# Reading side-chain swaps in a nanobody against a DinB-like protein

The target is a DinB-like domain-containing protein from Sphingobacteriaceae, possibly one domain of a longer chain. Its binding site combines helical surfaces with loops bearing acidic and hydrophobic side chains.

Target sequence: MKTVGDVIHTEIETVVNGYPWYGSSVREILSQVDVRVVSERVGNAHSIKEILLHMTAWTEEVTARLRGNVASDPERGDWPDPSGYSWPDLTGLFQEAHSELKQAIAELREDQWDTFVSYEEDENPLITFRQTLTGLGQHHTYHLGQIAILNKQLSKTERL

Starting nanobody (VHH): QVQLVESGGGLVQAGGSLRLSCVVSGSVDSILKRGWYRQAPGKQRELVAAILAPFGPAYVDSVKGRFTISKDNAKKTVYLQMNSLKPEDTADYFCNLFWSGKEKGSVWGQGTQVTVSS

A model of the two together, with the target as the first chain:
Amino acid sequence: MKTVGDVIHTEIETVVNGYPWYGSSVREILSQVDVRVVSERVGNAHSIKEILLHMTAWTEEVTARLRGNVASDPERGDWPDPSGYSWPDLTGLFQEAHSELKQAIAELREDQWDTFVSYEEDENPLITFRQTLTGLGQHHTYHLGQIAILNKQLSKTERL
Amino acid sequence: QVQLVESGGGLVQAGGSLRLSCVVSGSVDSILKRGWYRQAPGKQRELVAAILAPFGPAYVDSVKGRFTISKDNAKKTVYLQMNSLKPEDTADYFCNLFWSGKEKGSVWGQGTQVTVSS
Repeated sequence: MKTVGDVIHTEIETVVNGYPWYGSSVREILSQVDVRVVSERVGNAHSIKEILLHMTAWTEEVTARLRGNVASDPERGDWPDPSGYSWPDLTGLFQEAHSELKQAIAELREDQWDTFVSYEEDENPLITFRQTLTGLGQHHTYHLGQIAILNKQLSKTERL
Repeated sequence: QVQLVESGGGLVQAGGSLRLSCVVSGSVDSILKRGWYRQAPGKQRELVAAILAPFGPAYVDSVKGRFTISKDNAKKTVYLQMNSLKPEDTADYFCNLFWSGKEKGSVWGQGTQVTVSS
């Protein structure tokens, strides 16, 4: 008796807070980040702080889309400036965004998962709420890989 | 002033392949959608494939498994790889960008003709 909503909730929660079969969750990796390096960049890559706030921003925008809003850039911006936030502030913001997403998932009826995301000026939209959630999980995993490698690289250069 | 220039169209036999390119000139803040549309004579323009930020590509059912949309941010280019082409794919193909950052906007290319002969 698993609904689509139950499957989606389980999948995104596993990615963020659970024990995915392919490796570490978002929460696990974020707990391992060396706070001394979170603002550092390698070349033109985004910093760990910037990546996490980017993930937060898009979690918030996906939540708005599930609630019927027309698709747009996140209210925070695509790559918001993390200056002025501590690392615990940023991890807290991400978890708050994820909690609100889970609430939006729980509010959807089963027949809403095949609803298309509304884009202004599109007469034949291509992506459903269900596909959007699959994409968000993939987006988290993609950026988590970036955070993990940056943490390893930058922590090796920290001394003493 | 954002402009799009499509290229790569042409005549190809059924079962063949083409790669369309859409070069973006000018500056766009944040792109929400990168799309390829097509329009056959006497028909409405239809969305074929799109890259929908922040996620990956989406496709209309008739081209799934045959067409692949991609981008190269360094070259400011959007691609459409079209494999296993069929005569019903014959159309003018148009690139479109939509953004909704500080100012919403949309821009279209002039199009590139694809003709698939049997």

All structures and binding outcomes here are computed predictions, with no affinity measurements behind them. Numbering runs sequentially along each chain, without an antibody scheme. Residues belong to the binder unless marked as the target's. Each step alters the current lead, the best design so far, and is compared with it.

## Step 1: p.Tyr59Leu and p.Gly101His

Do these swaps improve or worsen binding?

Prediction: Neither; they look neutral, and the starting design stays.

In CDR2, Leu59 only grazes target Leu126, as tyrosine does. In CDR3, His101 keeps glycine's faint contact with target Asp73 and brushes target Gly77. Such peripheral contacts plausibly contribute little.

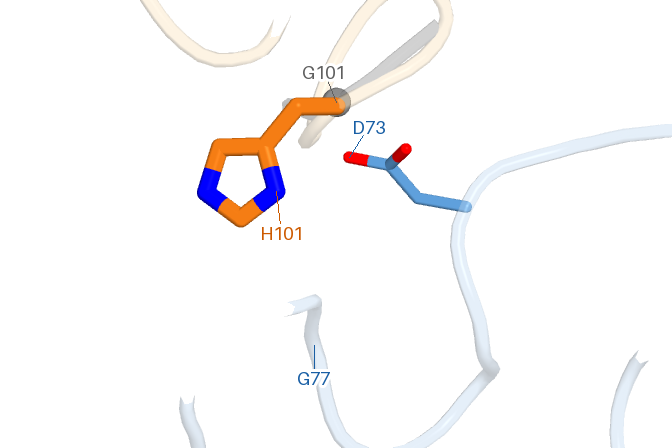
Close-up of p.Gly101His by target Asp73 and Gly77, with the old side chain gray, the new one orange and target residues blue. These views use one predicted model apiece and draw its polar contacts as dashes; the text counts only contacts that most of the models share.

## Step 2: p.Leu32Ile and p.Tyr59Thr

Would the binder bind better or worse after these swaps?

Prediction: Worse, so neither is kept.

Leu32 in CDR1 rests against target Ser72, while Tyr59 skims target Leu126. The variant has no reliable modelled placement. Both replacements branch close to the backbone and could alter its shape, but their effects cannot be separated.

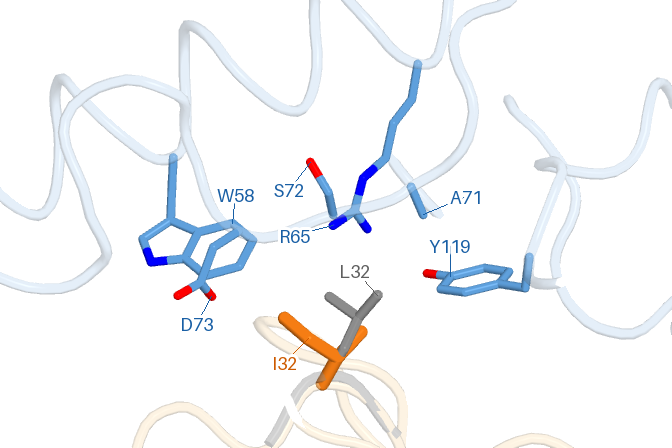
Position 32 with p.Leu32Ile, among target Trp58, Ser72 and Asp73.

## Step 3: p.Ala53Phe and p.Gly101Ala

Is this variant an improvement over the current lead?

Prediction: Yes, a large one, and both swaps carry forward.

Ala53 in CDR2 hardly reaches target Trp58, Arg65 and Tyr119. Phe53 lies against target Trp58 and His139, and its backbone hydrogen-bonds to target Arg65. Leu32, Lys33 and Leu52 gain packing, although Lys33 loses its salt bridge to target Asp122 and Pro54 and Phe55 give up some contact.

Ala101, like glycine, only brushes target Asp73. Filling space beside the target's aromatic rings is an attractive explanation, though Phe53 is not tested alone.

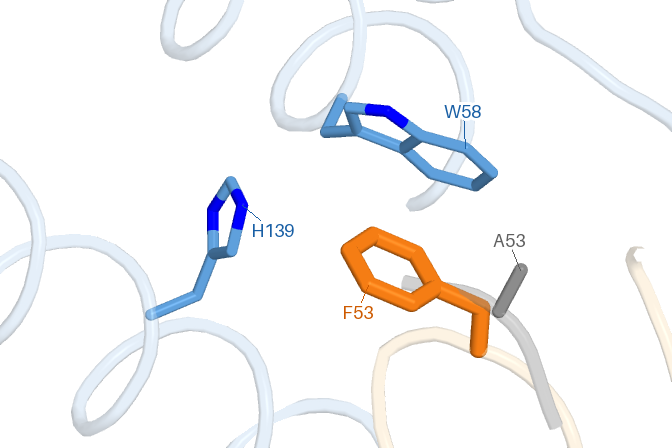
The p.Ala53Phe swap beside target Trp58 and His139.

## Step 4: p.Phe53Ala and p.Ala101Arg

Does this pair strengthen or weaken binding?

Prediction: It weakens it greatly and is dropped.

No dependable complex emerges. Alanine removes the ring that meets target Trp58 and His139. Yet the starting design docks with Ala53, so the long, charged Arg101 may also interfere, despite the acidic target Asp73 nearby.

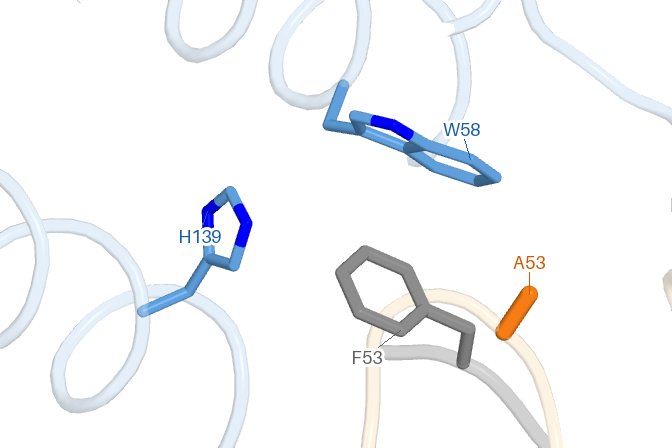
The p.Phe53Ala swap near target Trp58 and His139.

## Step 5: p.Leu32Phe and p.Phe98Arg

Would binding be better or worse with these swaps?

Prediction: Better, and this becomes the current lead.

Position 32 shifts from target Trp58, Ala71 and Ser72 to target Ser72 and Asp73. In CDR3, Phe98 leans on target Glu121, whereas Arg98 forms salt bridges with target Glu120 and Glu121. Pro54 gains contact with target Leu136, while Ser30 loses its hydrogen bond to target Asp73. A positive charge suits that acidic loop, but either swap could drive the gain.

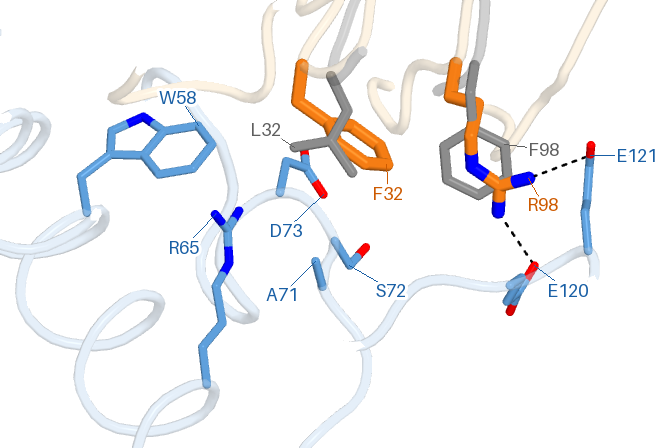
The p.Leu32Phe and p.Phe98Arg swaps with target Ser72, Asp73, Glu120 and Glu121.

## Step 6: p.Ala50Phe and p.Tyr59Trp

Does this variant improve on the current lead?

Prediction: No, it is far worse and is discarded.

Both CDR2 residues skim target Leu126, and Ala50 also grazes target Ile127. With larger rings, the model cannot place the binder convincingly. Crowding is one possibility: light contact does not guarantee spare room.

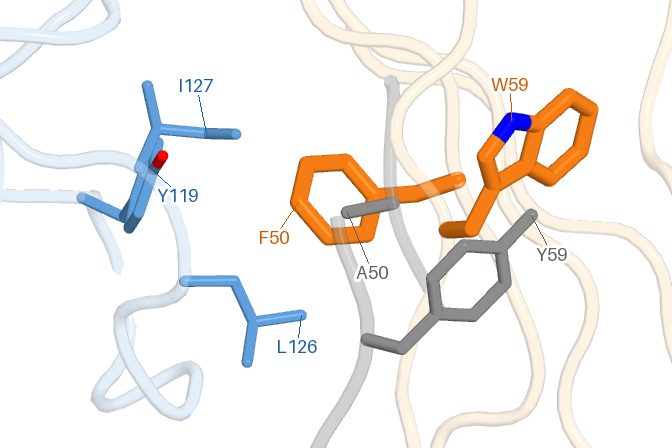
The p.Ala50Phe and p.Tyr59Trp swaps near target Tyr119, Leu126 and Ile127.

## Step 7: p.Phe55Tyr and p.Arg98Asn

Do these swaps help or hurt binding?

Prediction: They help, and both join the current lead.

In CDR2, Tyr55 retains phenylalanine's packing against target Ile127 and Gln131 but leaves target Gly135. Asn98 gives up the salt bridges and makes no lasting target contact. Elsewhere, the Ala101 backbone now hydrogen-bonds to target Asp73, and Lys102 to the backbone of target Glu75.

CDR3 may be settling into a more favorable position. The salt bridges appear dispensable, perhaps because exposed charges already interact well with water.

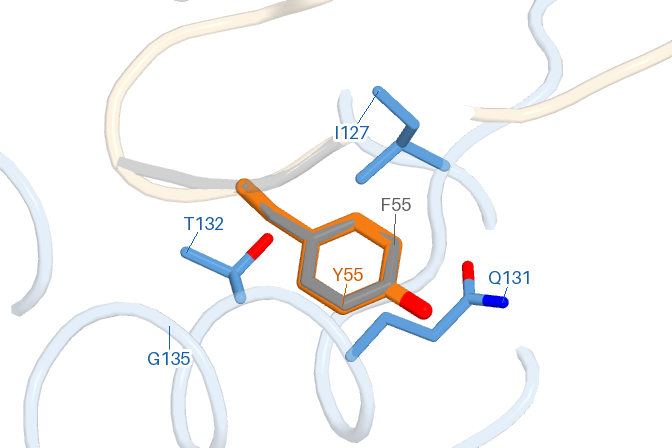
The p.Phe55Tyr swap among target Ile127, Gln131, Thr132 and Gly135.

## Step 8: p.Phe32Leu and p.Tyr55Phe

Would the binder fare better or worse with this pair?

Prediction: Worse; Phe32 and Tyr55 stay.

Leu32 keeps target Trp58 and Ser72 but trades target Asp73 for Tyr119. Phe55 regains target Gly135. Both new CDR3 hydrogen bonds disappear although Asn98 remains, suggesting that they depend on Phe32, Tyr55 or both.

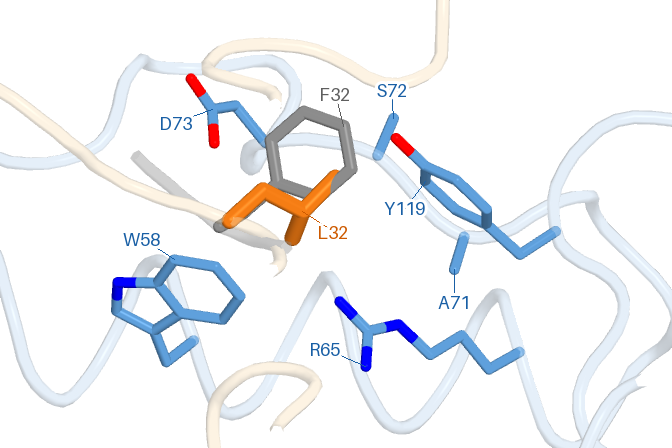
The p.Phe32Leu swap among target Trp58, Ser72, Asp73 and Tyr119.

## Step 9: p.Ser30Arg and p.Lys102Tyr

Is this variant a better binder than the current lead?

Prediction: No, it falls far behind and is set aside.

In the current lead, Ser30 of CDR1 hydrogen-bonds to target Asp78, and Lys102 to the backbone of target Glu75. The variant finds no trustworthy docking position. Two polar attachments to one acidic loop change together, so the cause is unclear.

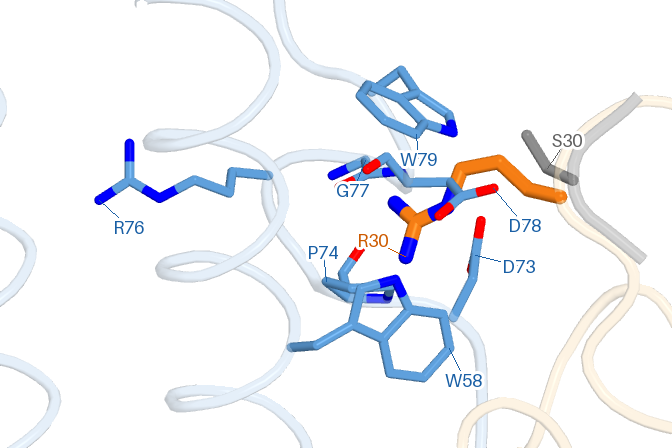
The p.Ser30Arg swap, overlaid on the earlier design's pose, near target Asp73, Asp78 and Trp79.

## Step 10: p.Ser30Arg and p.Ala101Met

Does this combination improve or worsen binding?

Prediction: It worsens it sharply and is not kept.

The swaps affect Ser30's bond to target Asp78 and the residue whose backbone meets target Asp73. The binder's placement is again uncertain. Methionine could hinder that close backbone approach, but Arg30, shared with step 9, is also a suspect.

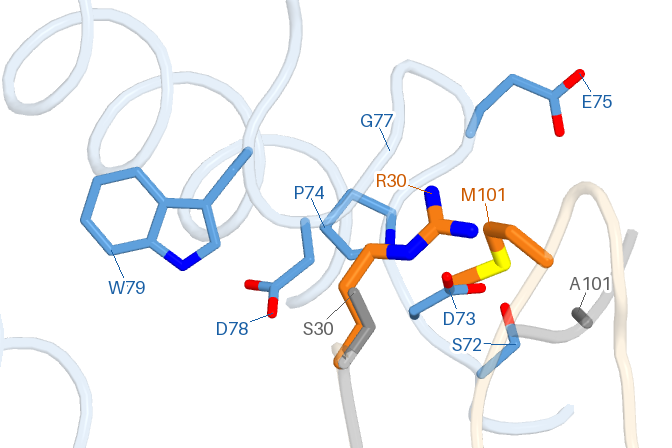
The p.Ala101Met and p.Ser30Arg swaps, overlaid on the earlier design's pose, near target Asp73, Glu75 and Asp78.

## Step 11: p.Phe32Val and p.Ile51Thr

Would the binder hold the target more or less tightly after these swaps?

Prediction: Neither; it should be similar, and the current lead stays.

Val32 retains target Asp73 but loses target Trp58 and Ser72. Thr51 in CDR2 grazes target Ile127, as isoleucine does. Leu52 gains packing against target Tyr119, which may compensate. A ring at position 32 thus seems optional in this setting.

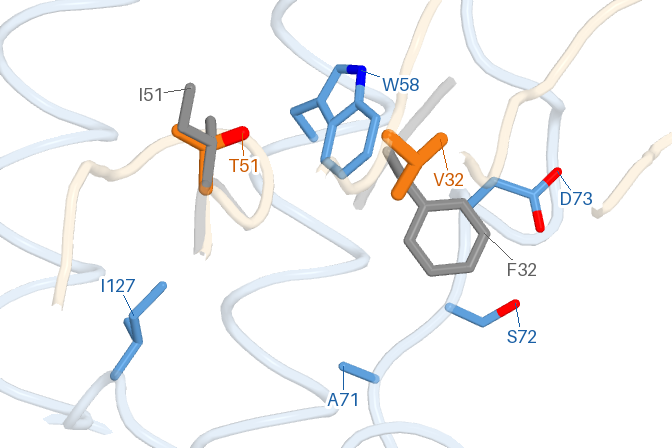
The p.Phe32Val and p.Ile51Thr swaps with target Trp58, Ser72, Asp73 and Ile127.

## Step 12: p.Phe53Met and p.Ser100Val

Is this variant an advance on the current lead?

Prediction: No, it is a setback and is dropped.

Met53 keeps target Trp58 and the backbone bond to target Arg65, but loses target His139. Val100 in CDR3 presses against target Asp73, which serine only brushes. Leu52 and Pro54 add packing, yet both CDR3 hydrogen bonds vanish, as does the backbone bond from framework Leu47 to target Asn124.

A flexible chain may replace the flat ring poorly, or nonpolar valine may suit its acidic neighbor less well.

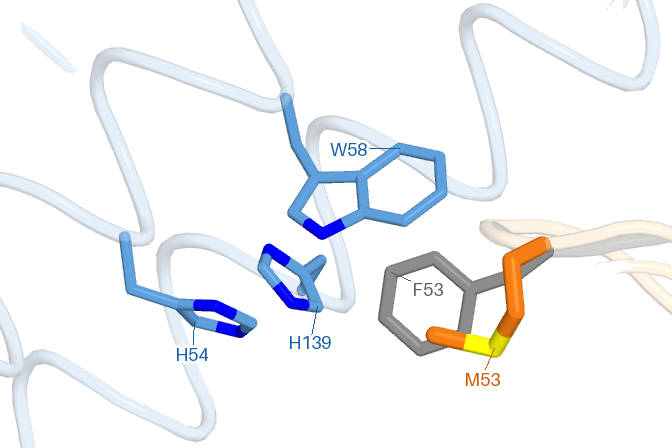
The p.Phe53Met swap beside target His54, Trp58 and His139.

## Step 13: p.Ser30Arg and p.Lys33His

Do these CDR1 swaps raise or lower affinity?

Prediction: Neither; they look neutral and are not adopted.

Arg30 contacts target Asp78 without serine's hydrogen bond. His33 preserves lysine's packing against target Tyr119 and adds a hydrogen bond to it, while Leu47 loses its bond to target Asn124.

Arg30 can therefore be accommodated. That shifts suspicion in steps 9 and 10 toward Tyr102 and Met101, unless His33 is compensating here.

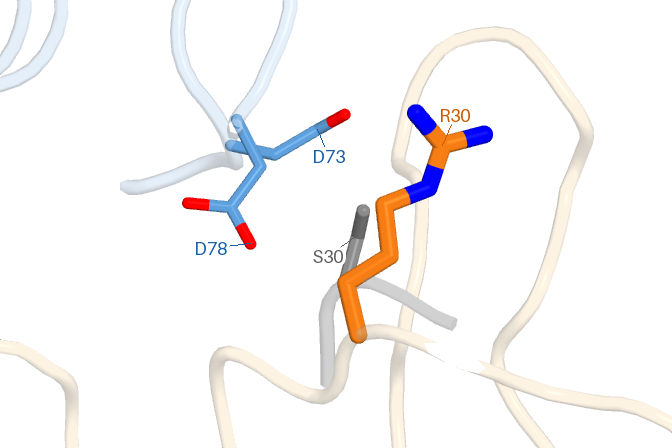
The p.Ser30Arg swap next to target Asp73 and Asp78.

## Step 14: p.Tyr55Asn and p.Asn96Lys

Would binding be stronger or weaker after these swaps?

Prediction: Weaker, so neither carries forward.

Asn55 keeps target Ile127, loses target Gln131 and hydrogen-bonds to target Thr132. In CDR3, Asn96 grazes target Glu121, but Lys96 finds no stable partner. Phe32 and Leu52 gain packing, while Lys102 loses its bond to target Glu75. The new hydrogen bond may not repay the loss of tyrosine's broad surface.

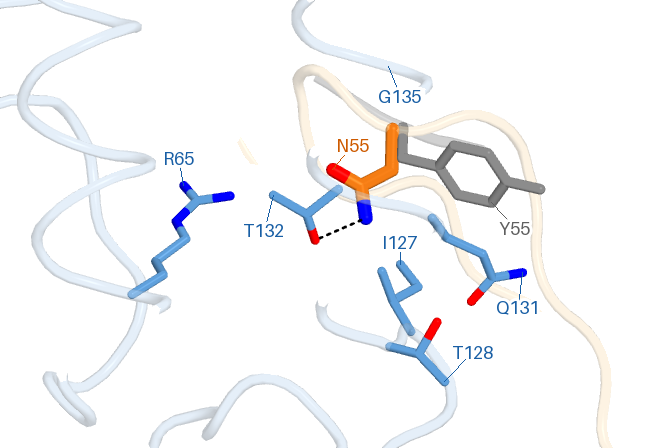
The p.Tyr55Asn swap among target Ile127, Gln131 and Thr132.

## Step 15: p.Phe32Thr and p.Tyr55Trp

Does this variant outperform the current lead?

Prediction: No, it does worse and is left behind.

Thr32 keeps target Ser72 and hydrogen-bonds to the backbone of target Asp73, but loses target Trp58. Trp55 extends tyrosine's contacts to target Thr134 and Gly135, and Leu52 and Pro54 also gain packing. Lys102 again loses target Glu75. The extra packing may come at the cost of CDR3's alignment.

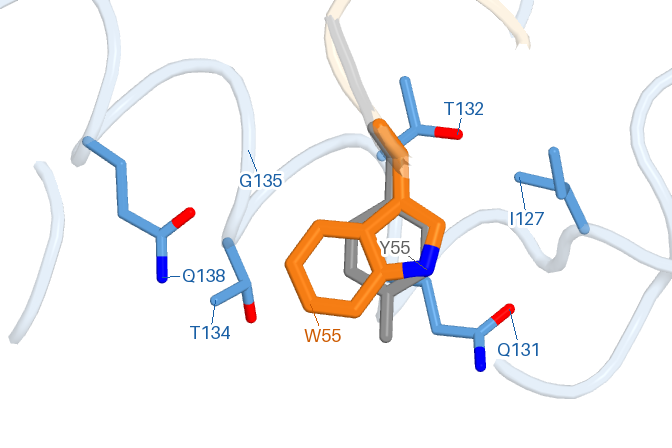
The p.Tyr55Trp swap along target Ile127, Gln131, Thr134 and Gly135.

## Step 16: p.Phe32Ile and p.Phe53Glu

Does this pair benefit or harm binding?

Prediction: It harms it severely and is rejected.

Both rings that meet target Trp58 are removed, and no credible complex results. Burying glutamate's charge against target Trp58 and His139 is probably costly. However, Ile32 also accompanies the uncertain placement in step 2 and may share responsibility.

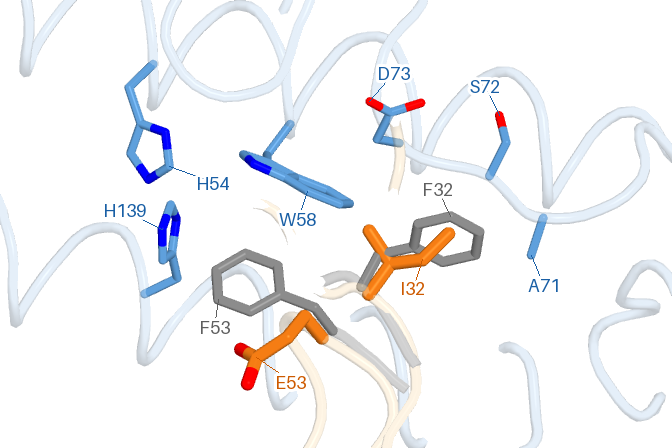
The p.Phe32Ile and p.Phe53Glu swaps, overlaid on the earlier design's pose, near target Trp58, Ser72, Asp73 and His139.

## The resulting design

The best design comes from step 7 and carries p.Leu32Phe, p.Ala53Phe, p.Phe55Tyr, p.Phe98Asn and p.Gly101Ala. It is predicted to bind far better than the start, with a confidently modelled interface.

Final sequence: QVQLVESGGGLVQAGGSLRLSCVVSGSVDSIFKRGWYRQAPGKQRELVAAILFPYGPAYVDSVKGRFTISKDNAKKTVYLQMNSLKPEDTADYFCNLNWSAKEKGSVWGQGTQVTVSS

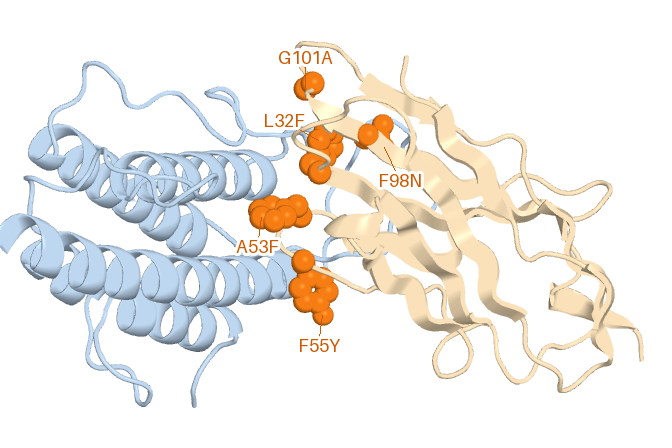
The whole final complex, with the target pale blue, the binder pale orange and side chains that differ from the start as orange spheres.

## What this target wants

The predictions favor a largely hydrophobic CDR2, centered on aromatic Phe53 against target Trp58 and His139. Beside it, Leu52 meets target Ala71 and Val117, Pro54 meets target Val62, Gly135 and Leu136, and Tyr55 covers target Ile127 and Gln131. Leu47 and Ala58 rest on target Leu126.

In CDR1, they favor Phe32 against target Trp58, Ser72 and Asp73, though valine holds level when paired with Thr51. Lys33 lies against target Tyr119. The target's acidic loop is held by hydrogen bonds from Ser30, the backbone of small Ala101, and Lys102. Every variant that loses Lys102's bond is predicted to bind worse, whereas position 98 needs no salt bridge.

Because all swaps come in pairs, the warnings are tentative. The predictions disfavor nonaromatic residues at 53, isoleucine at 32, replacing Tyr55 or Lys102, long arginine or methionine chains at 101, and enlarging positions 50 and 59 together.